The target was the hemerythrin HHE cation binding domain-containing protein from Sediminibacterium.

Target sequence: MKRHIALQPLSREHHSGLLLAQLLRNDMPNYKGMPADTAGKIVYAKAYFQQTLLSHFEKEERIYEQCSGLTKELDTLLTEILAEHEALKQVFTQLDSVTTREDQLNEIGILLNDHIRKEEKQLFPMLEQYCDEALFEKFRLLL

Starting nanobody (VHH), numbered sequentially along the chain: EVQLVESGGGLVQAGGSLRLSCVASGINISSGLQAWYRQPPGNERDWVATIIVDFLIYADSVKGRFTVSRDNAKNTLYLQMNSLEPEDTATYYCWDFRNSIWGQGTLVTVSS

A model of the two together, with the target as the first chain:
């Protein structure tokens, strides 16, 4: 099933977010051209957060606000996702190349991976089920 | 059964201290990310503090007064609250990111 065209820009950003999650984990292979050491990974992650991930969360939050109240099931999932956004913003903001350890980066990578997959596998399908085309046109303007 | 249970709330005078506990059952909170939130009467739930492994992050309003810790052997998260102010009056909740689960909350009332 093809992702609704209004959500496709967010799904494309999820691809690079999953690559970041892979970089941060210690149980995944490093891909060519990426930092291999903890300090390098932190520098990359902080830059990615400021340049891409923070804006990505803000765009999602703008469209999620428009979905409030459509169904109780969707509201419950949105509440979970928004709490995850808050937590992820906090941990990325506090990354420090001197004090942050490899095991902490690994946990952040796992959390980011799980968050993105929850959006792609649970939330976006629910948006496609419950939002009408007028609401999706509104999403396009807010992204 | 998976649950988080907070305890340790109560009535305390301004300047006093309380230690809250959050005991996890059916899940392991020795890894991942956990947080404390609070909901003042008639207000929305506000973030207080976060722990991921031993990485600690605090809201500006509680820095220097509140301390989070975790006892992995007891599967318990703690919030030590010192120098309490009437503005700290709230129901305090613990939260686990991976399982998307909240506790039922414990009420803290700080009298002037």
């Amino acid at each position: 099933m093809k992702r609704h065209i209004a959500l496709q820009p967010l799904s494309r950003e999820h691809h690079s977010g999953l690559l970041l999650a892979q970089l941060l984990r210690n149980d995944m292979p490093n891909y060519k051209g990426m930092p291999a050491d903890t300090a390098g990974k932190i520098v990359y992650a902080k830059a990615y957060f400021q340049q891409t991930l923070l804006s990505h969360f803000e765009k999602e939050e703008r469209i999620y606000e428009q979905c409030s109240g459509l169904t109780k099931e969707l509201d419950t999932l949105l509440t979970e996702i928004l709490a995850e956004h808050e937590a992820l913003k906090q941990v990325f903001t506090q990354l420090d190349s001197v004090t942050t350890r490899e095991d902490q980066l690994n946990e952040i990578g796992i959390l980011l991976n799980d968050h993105i997959r929850k959006e792609e596998k649970q939330l976006f399908p629910m948006l496609e089920q419950y939002c009408d085309e007028a609401l999706f046109e509104k999403f396009r303007l807010l992204l | 059964e998976v649950q988080l249970v907070e305890s340790g709330g109560g009535l305390v005078q301004a300047g006093g201290s309380l230690r809250l506990s959050c005991v996890a059952s059916g899940i392991n909170i020795s890894s991942g990310l956990q947080a404390w939130y609070r909901q003042p009467p008639g207000n929305e739930r506000d973030w207080v503090a976060t722990i991921i492994v031993d990485f600690l992050i605090y809201a500006d309003s509680v820095k220097g007064r509140f301390t989070v810790s975790r006892d992995n052997a007891k599967n318990t998260l703690y919030l030590q609250m010192n120098s309490l102010e009437p503005e700290d009056t709230a129901t305090y909740y613990c939260w686990d990111f991976r399982n998307s689960i909240w506790g039922q909350g414990t009420l803290v009332t700080v009298s002037s």

Every structure and outcome here was predicted by computation, and none was measured in a laboratory.

## Variant 1: S31→K

After S31→K in CDR1, the binder showed a predicted gain in affinity over the starting design. Like serine, lysine only grazed target E107, so its contacts did not explain the gain, although binder I52 newly met target V91. This variant became the baseline, the design on which further mutations were made.

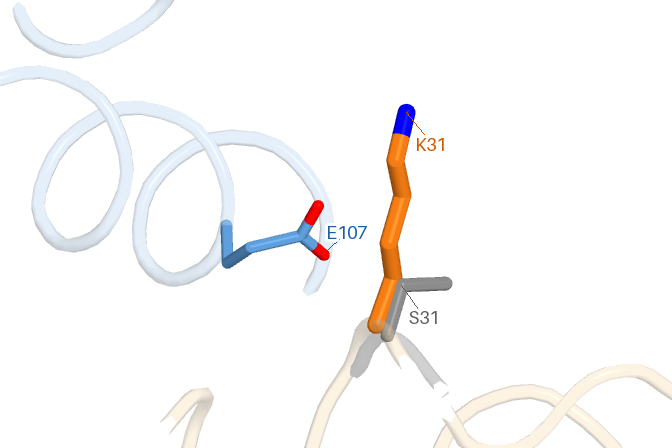
S31→K near target E107, with the old side chain gray, the new one orange and the target blue. Each close-up shows one of several predicted models, with close polar atoms joined by dashes; the text follows the consensus of the predictions, so the two can differ.

## Variant 2: L33→F and F97→M

When L33→F in CDR1 and F97→M in CDR3 were introduced, predicted binding weakened. F33 additionally reached target V91, but M97 lost target A87, and the hydrogen bond from binder Y37 moved from target E86 to the backbone of A83. Neither mutation could be blamed individually, and the baseline stood.

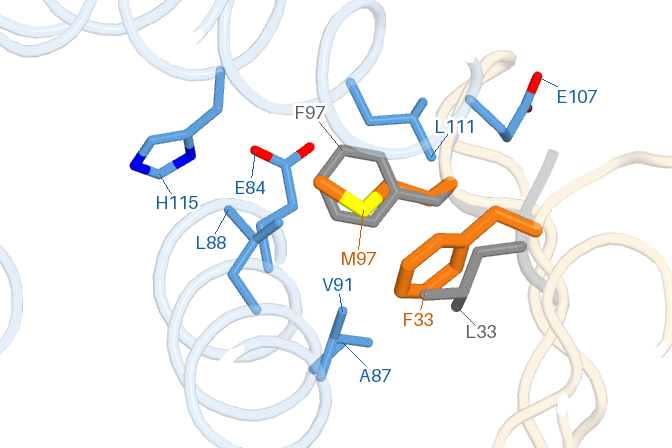
L33→F and F97→M among target E84, A87, L88, V91 and L111.

## Variant 3: L33→I and F97→R

The variant carrying L33→I and F97→R had lower modelled affinity than the baseline. In a shifted pose, R97 formed salt bridges with target E107 and D114, and I33 lay against E107. Both positions had left target A87 and L111, suggesting that the ion pairs did not repay the lost nonpolar contact. Neither mutation was kept.

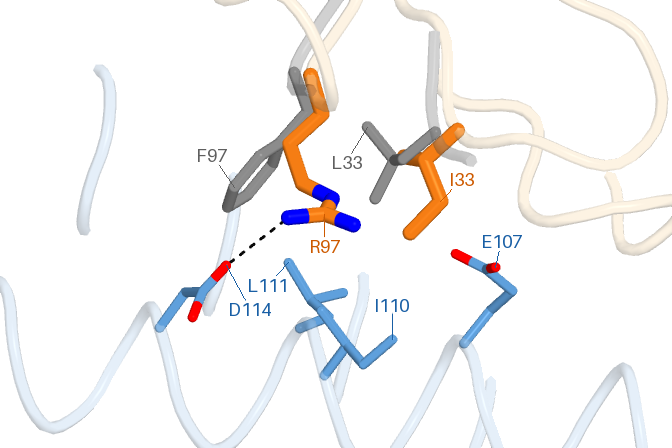
L33→I and F97→R near target E107, L111 and D114, with the old binder laid onto the new pose.

## Variant 4: I57→Q and R98→Y

After I57→Q in CDR2 and R98→Y in CDR3, predicted affinity fell far below the baseline. I57 had rested against target Q90, V91 and Q94, and R98 had formed a salt bridge with target E107. Losing either interaction could have mattered, but the variant could not be placed reliably on the target. It was dropped.

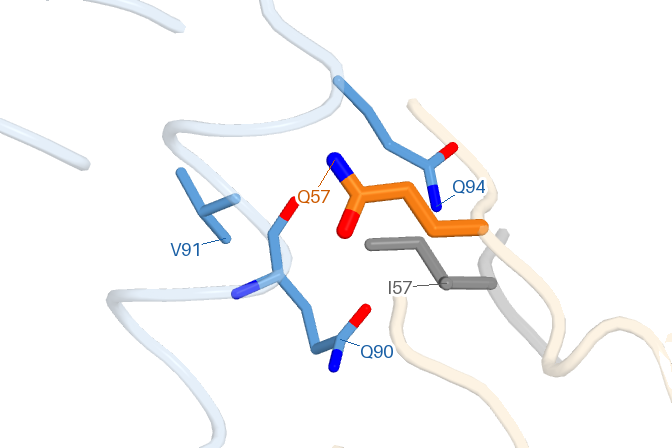
I57→Q beside target Q90, V91 and Q94.

## Variant 5: L33→D and F97→W

With L33→D and F97→W introduced, computed binding weakened. Tryptophan preserved the contacts of phenylalanine, whereas D33 left target A87 and brought its carboxylate close to that of target E107. Repulsion was a plausible cause, though not an isolated one, and the baseline remained.

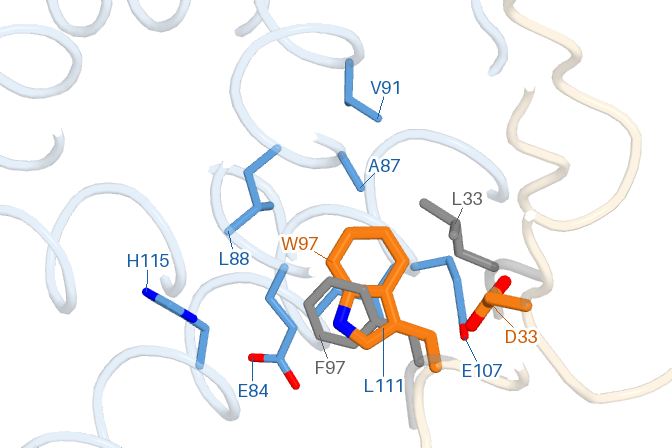
L33→D and F97→W among target E84, A87, E107 and L111.

## Variant 6: F97→N

The variant with F97→N alone had decreased predicted affinity and was set aside. The phenyl ring had covered E84, A87, L88 and L111 on the target's helices, of which the smaller, polar asparagine retained only L111. Binder L33 also lost target L111, and binder W95 lost target A87, suggesting that the ring had supported the surrounding packing.

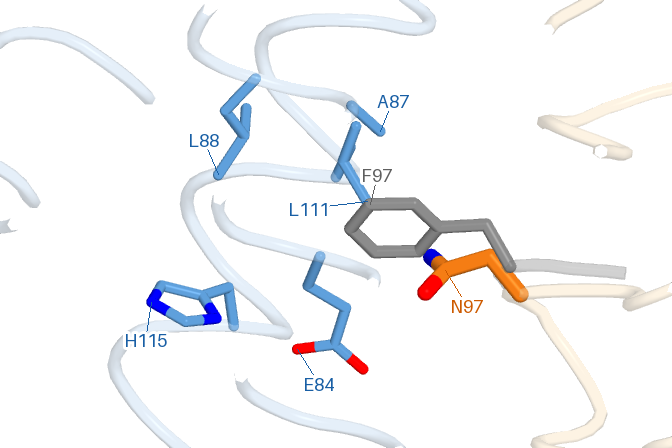
F97→N facing target E84, A87, L88 and L111.

## Variant 7: L33→P and S100→T

After L33→P in CDR1 and S100→T in CDR3, the binder showed a large predicted loss in affinity. No dependable pose emerged to explain it. Proline may have distorted the backbone, or threonine may have disturbed the hydrogen bond from S100 to target K118. Both were discarded.

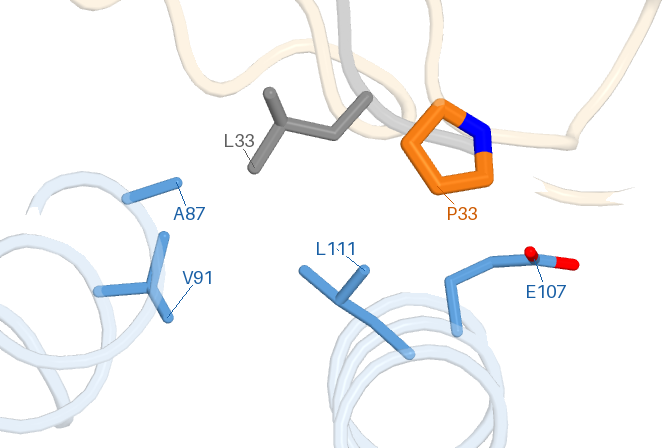
L33→P near target A87, V91, E107 and L111.

## Variant 8: I57→M and S100→D

When I57→M and S100→D were introduced, modelled binding weakened sharply. Methionine touched the same target residues as isoleucine. D100 formed a salt bridge with target K118 but also sat near target E80 and E84, whose repulsion may have outweighed it. The effects were not separated, and the baseline held.

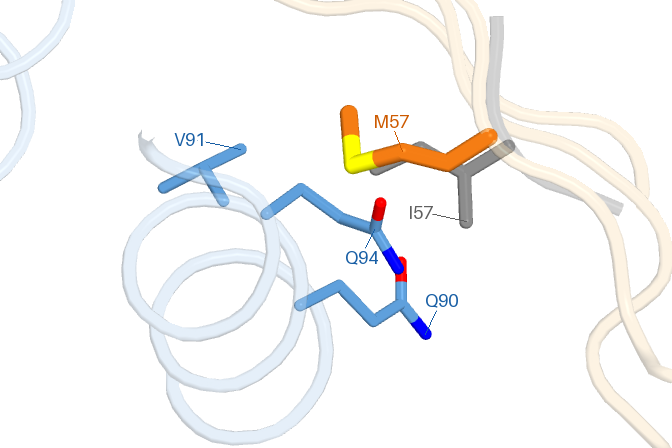
I57→M beside target Q90, V91 and Q94.

## Variant 9: L33→Y and F97→N

The variant combining L33→Y and F97→N had higher predicted affinity and became the baseline. Y33 lay against target E84 and L111, formerly covered by F97, while N97 only skimmed the surface. The pose shifted, bringing framework residues Y37 and W47 onto target T79 and A83, respectively.

Because F97→N alone had been unfavorable, tyrosine made the difference in this background. Its ring probably took over part of the role of phenylalanine, using room left by the smaller asparagine.

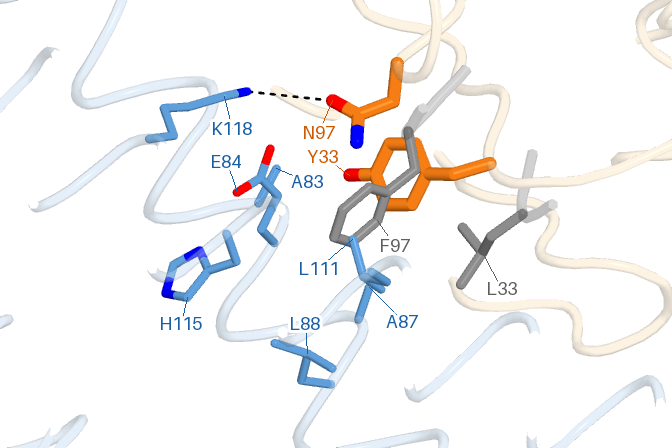
L33→Y and F97→N among target A83, E84, L111 and K118.

## Variant 10: I57→N

After I57→N, the binder showed a steep loss in computed affinity. Isoleucine had covered target A87, Q90 and V91, and a polar amide presumably suited this partly nonpolar helix face poorly. The new pose was too uncertain to confirm that, and I57 stayed.

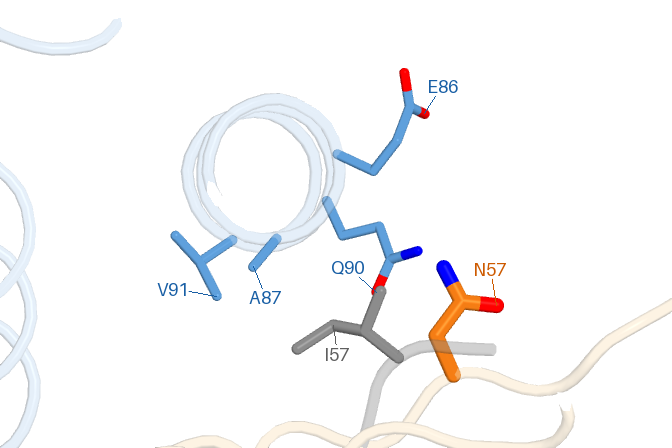
I57→N near target A87, Q90 and V91.

## Variant 11: V53→H

With V53→H introduced into CDR2, predicted binding weakened. Histidine kept the contacts of valine with target Q104 and E107 and added a hydrogen bond to target D103. The contacts thus did not explain the loss, though the bulkier ring may have been harder to accommodate. The baseline was unchanged.

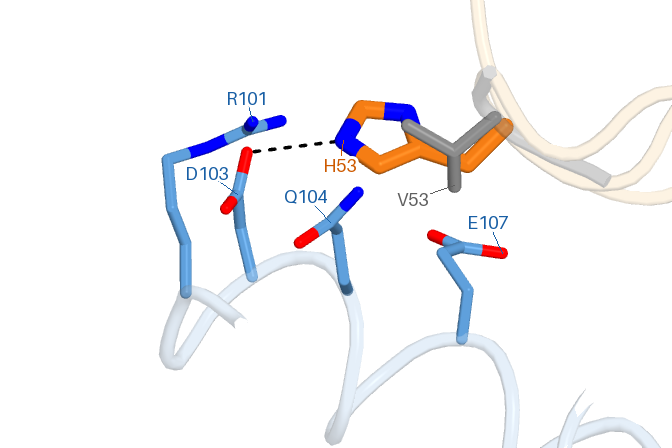
V53→H beside target D103, Q104 and E107.

## Variant 12: V53→S and I57→A

The variant bearing V53→S and I57→A had increased modelled affinity, and both mutations entered the baseline. S53 stayed against target Q104 and E107, while A57 kept target A87 and Q90 but released V91. Binder T50 now met target A87, and binder I52 met target E107 and I108. Smaller side chains may have let CDR2 settle closer, though neither mutation could be credited alone.

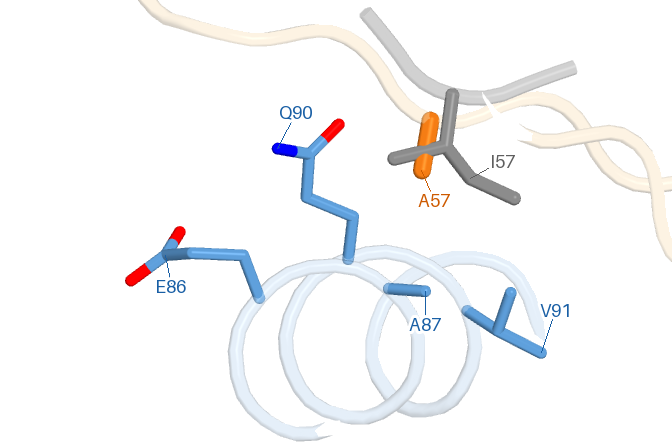
I57→A facing target A87, Q90 and V91.

## Variant 13: D54→E and S100→R

After D54→E in CDR2 and S100→R in CDR3, predicted affinity roughly matched the baseline, which was retained. E54 preserved the salt bridge to target R101 and the hydrogen bond to target Q104. S100 had no stable contact by this stage, whereas R100 paired with target E80 but approached target K118, so attraction and repulsion may have cancelled.

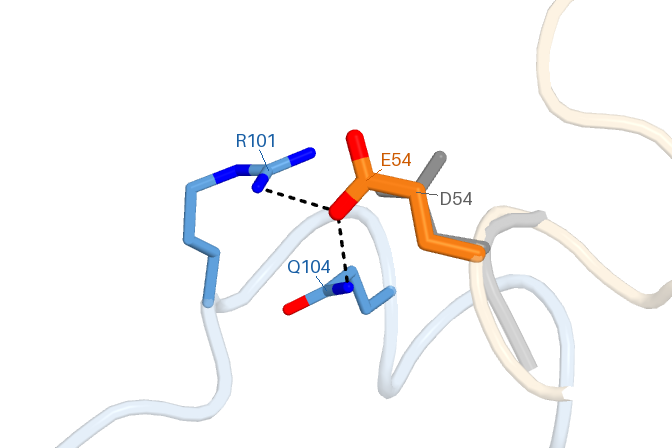
D54→E beside target R101 and Q104.

## Variant 14: S53→T and D54→L

When S53→T and D54→L were introduced, computed binding weakened greatly. Leucine, lacking a carboxylate, gave up the salt bridge to R101 in a target loop and the hydrogen bond to target Q104. This was the likelier cause, although T53 also lost contact with Q104. Neither was carried forward.

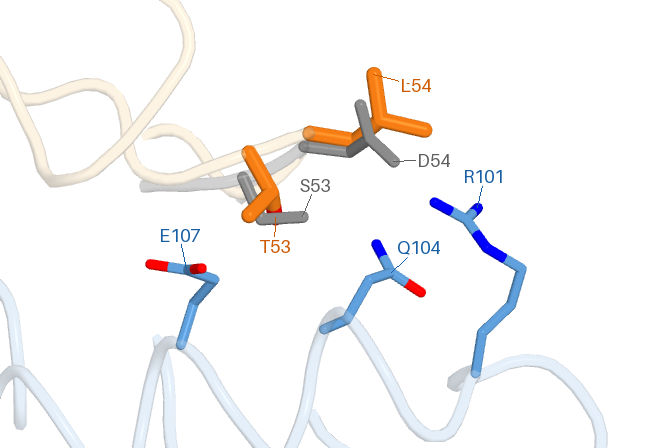
S53→T and D54→L near target R101, Q104 and E107.

## Variant 15: D54→E and A57→N

The variant with D54→E and A57→N had lower predicted affinity and was not kept. N57 made a hydrogen bond to the backbone of target E86, but both it and binder T50 lost target A87. E54 held target R101 without the hydrogen bond to Q104. The earlier result for I57→N cast suspicion on asparagine, without excluding a cost from glutamate.

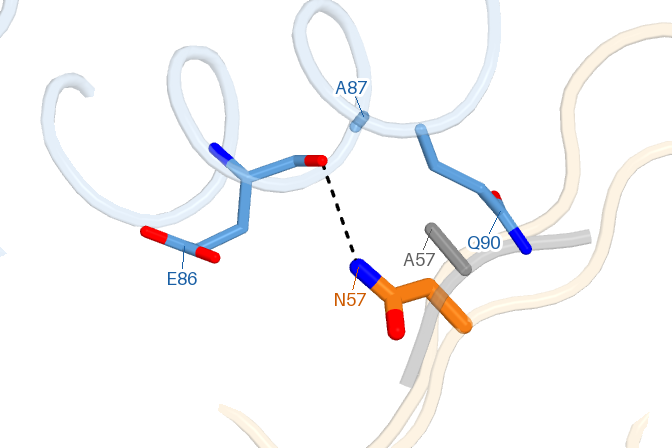
A57→N beside target E86, A87 and Q90.

## Variant 16: T50→N and L56→I

After T50→N and L56→I in CDR2, the binder showed a large loss in modelled affinity. N50 gained a hydrogen bond to the backbone of target A83, but the binder backbone at position 56 lost its bond to target Q94. Binder I52, F55 and A57 parted from target I108, L95 and A87, respectively, suggesting that CDR2 sat less snugly. The baseline stood.

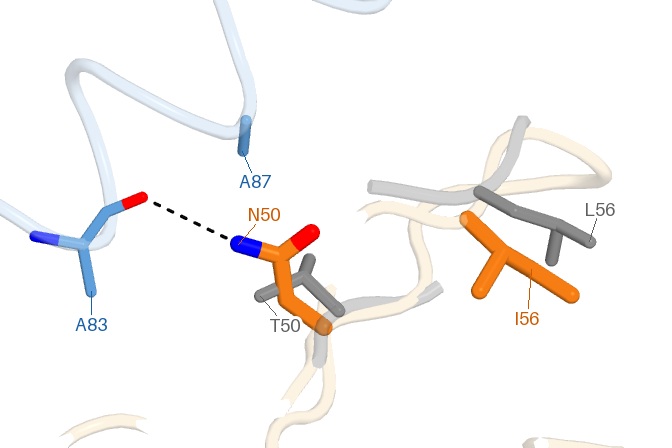
T50→N and L56→I with target A83 and A87.

## The final design

Variant 12 was the best overall, with a confidently modelled interface and far better predicted binding than the start. It carried S31→K, L33→Y, V53→S, I57→A and F97→N.

Final sequence: EVQLVESGGGLVQAGGSLRLSCVASGINISKGYQAWYRQPPGNERDWVATIISDFLAYADSVKGRFTVSRDNAKNTLYLQMNSLEPEDTATYYCWDNRNSIWGQGTLVTVSS

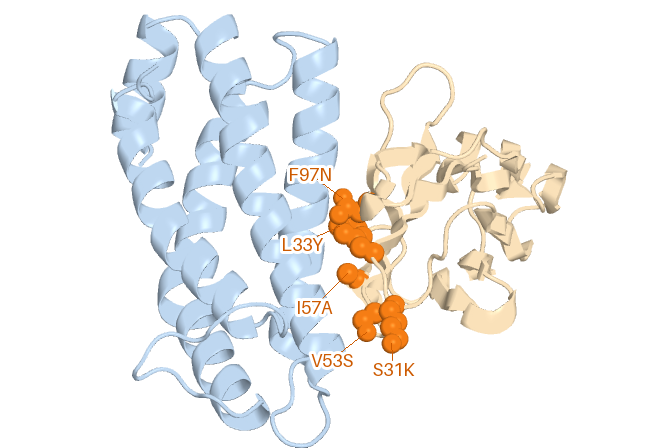
The final complex, with the target pale blue, the binder pale orange and side chains that differ from the start as orange spheres.

## What the target favored

The predictions favored a binder that laid nonpolar side chains across the target's helices, chiefly through CDR2. Binder I52 and F55 together covered target V91, I108, L111 and loop residue L95, while the backbone of binder L56 and Y58 hydrogen-bonded to target Q94 and Q90. The framework aromatics Y37 and W47 extended the interface over target T79, A83 and E86.

On the binder, the preferred side chains were an acid at 54 for target R101, a small residue at 53 together with alanine at 57, and an aromatic ring against target E84 and L111. That ring was best supplied by Y33 paired with N97, a combination that F97→N alone would not have suggested.

The predictions disfavored amides at 57, histidine at 53 and removal of the ring at 97 without a replacement. On the weaker evidence of paired mutations, they also argued against leucine at 54, proline at 33, T50→N with L56→I, and aspartate at 33 or 100 beside the target's glutamates. New hydrogen bonds or salt bridges generally did not improve predicted binding when existing packing was lost.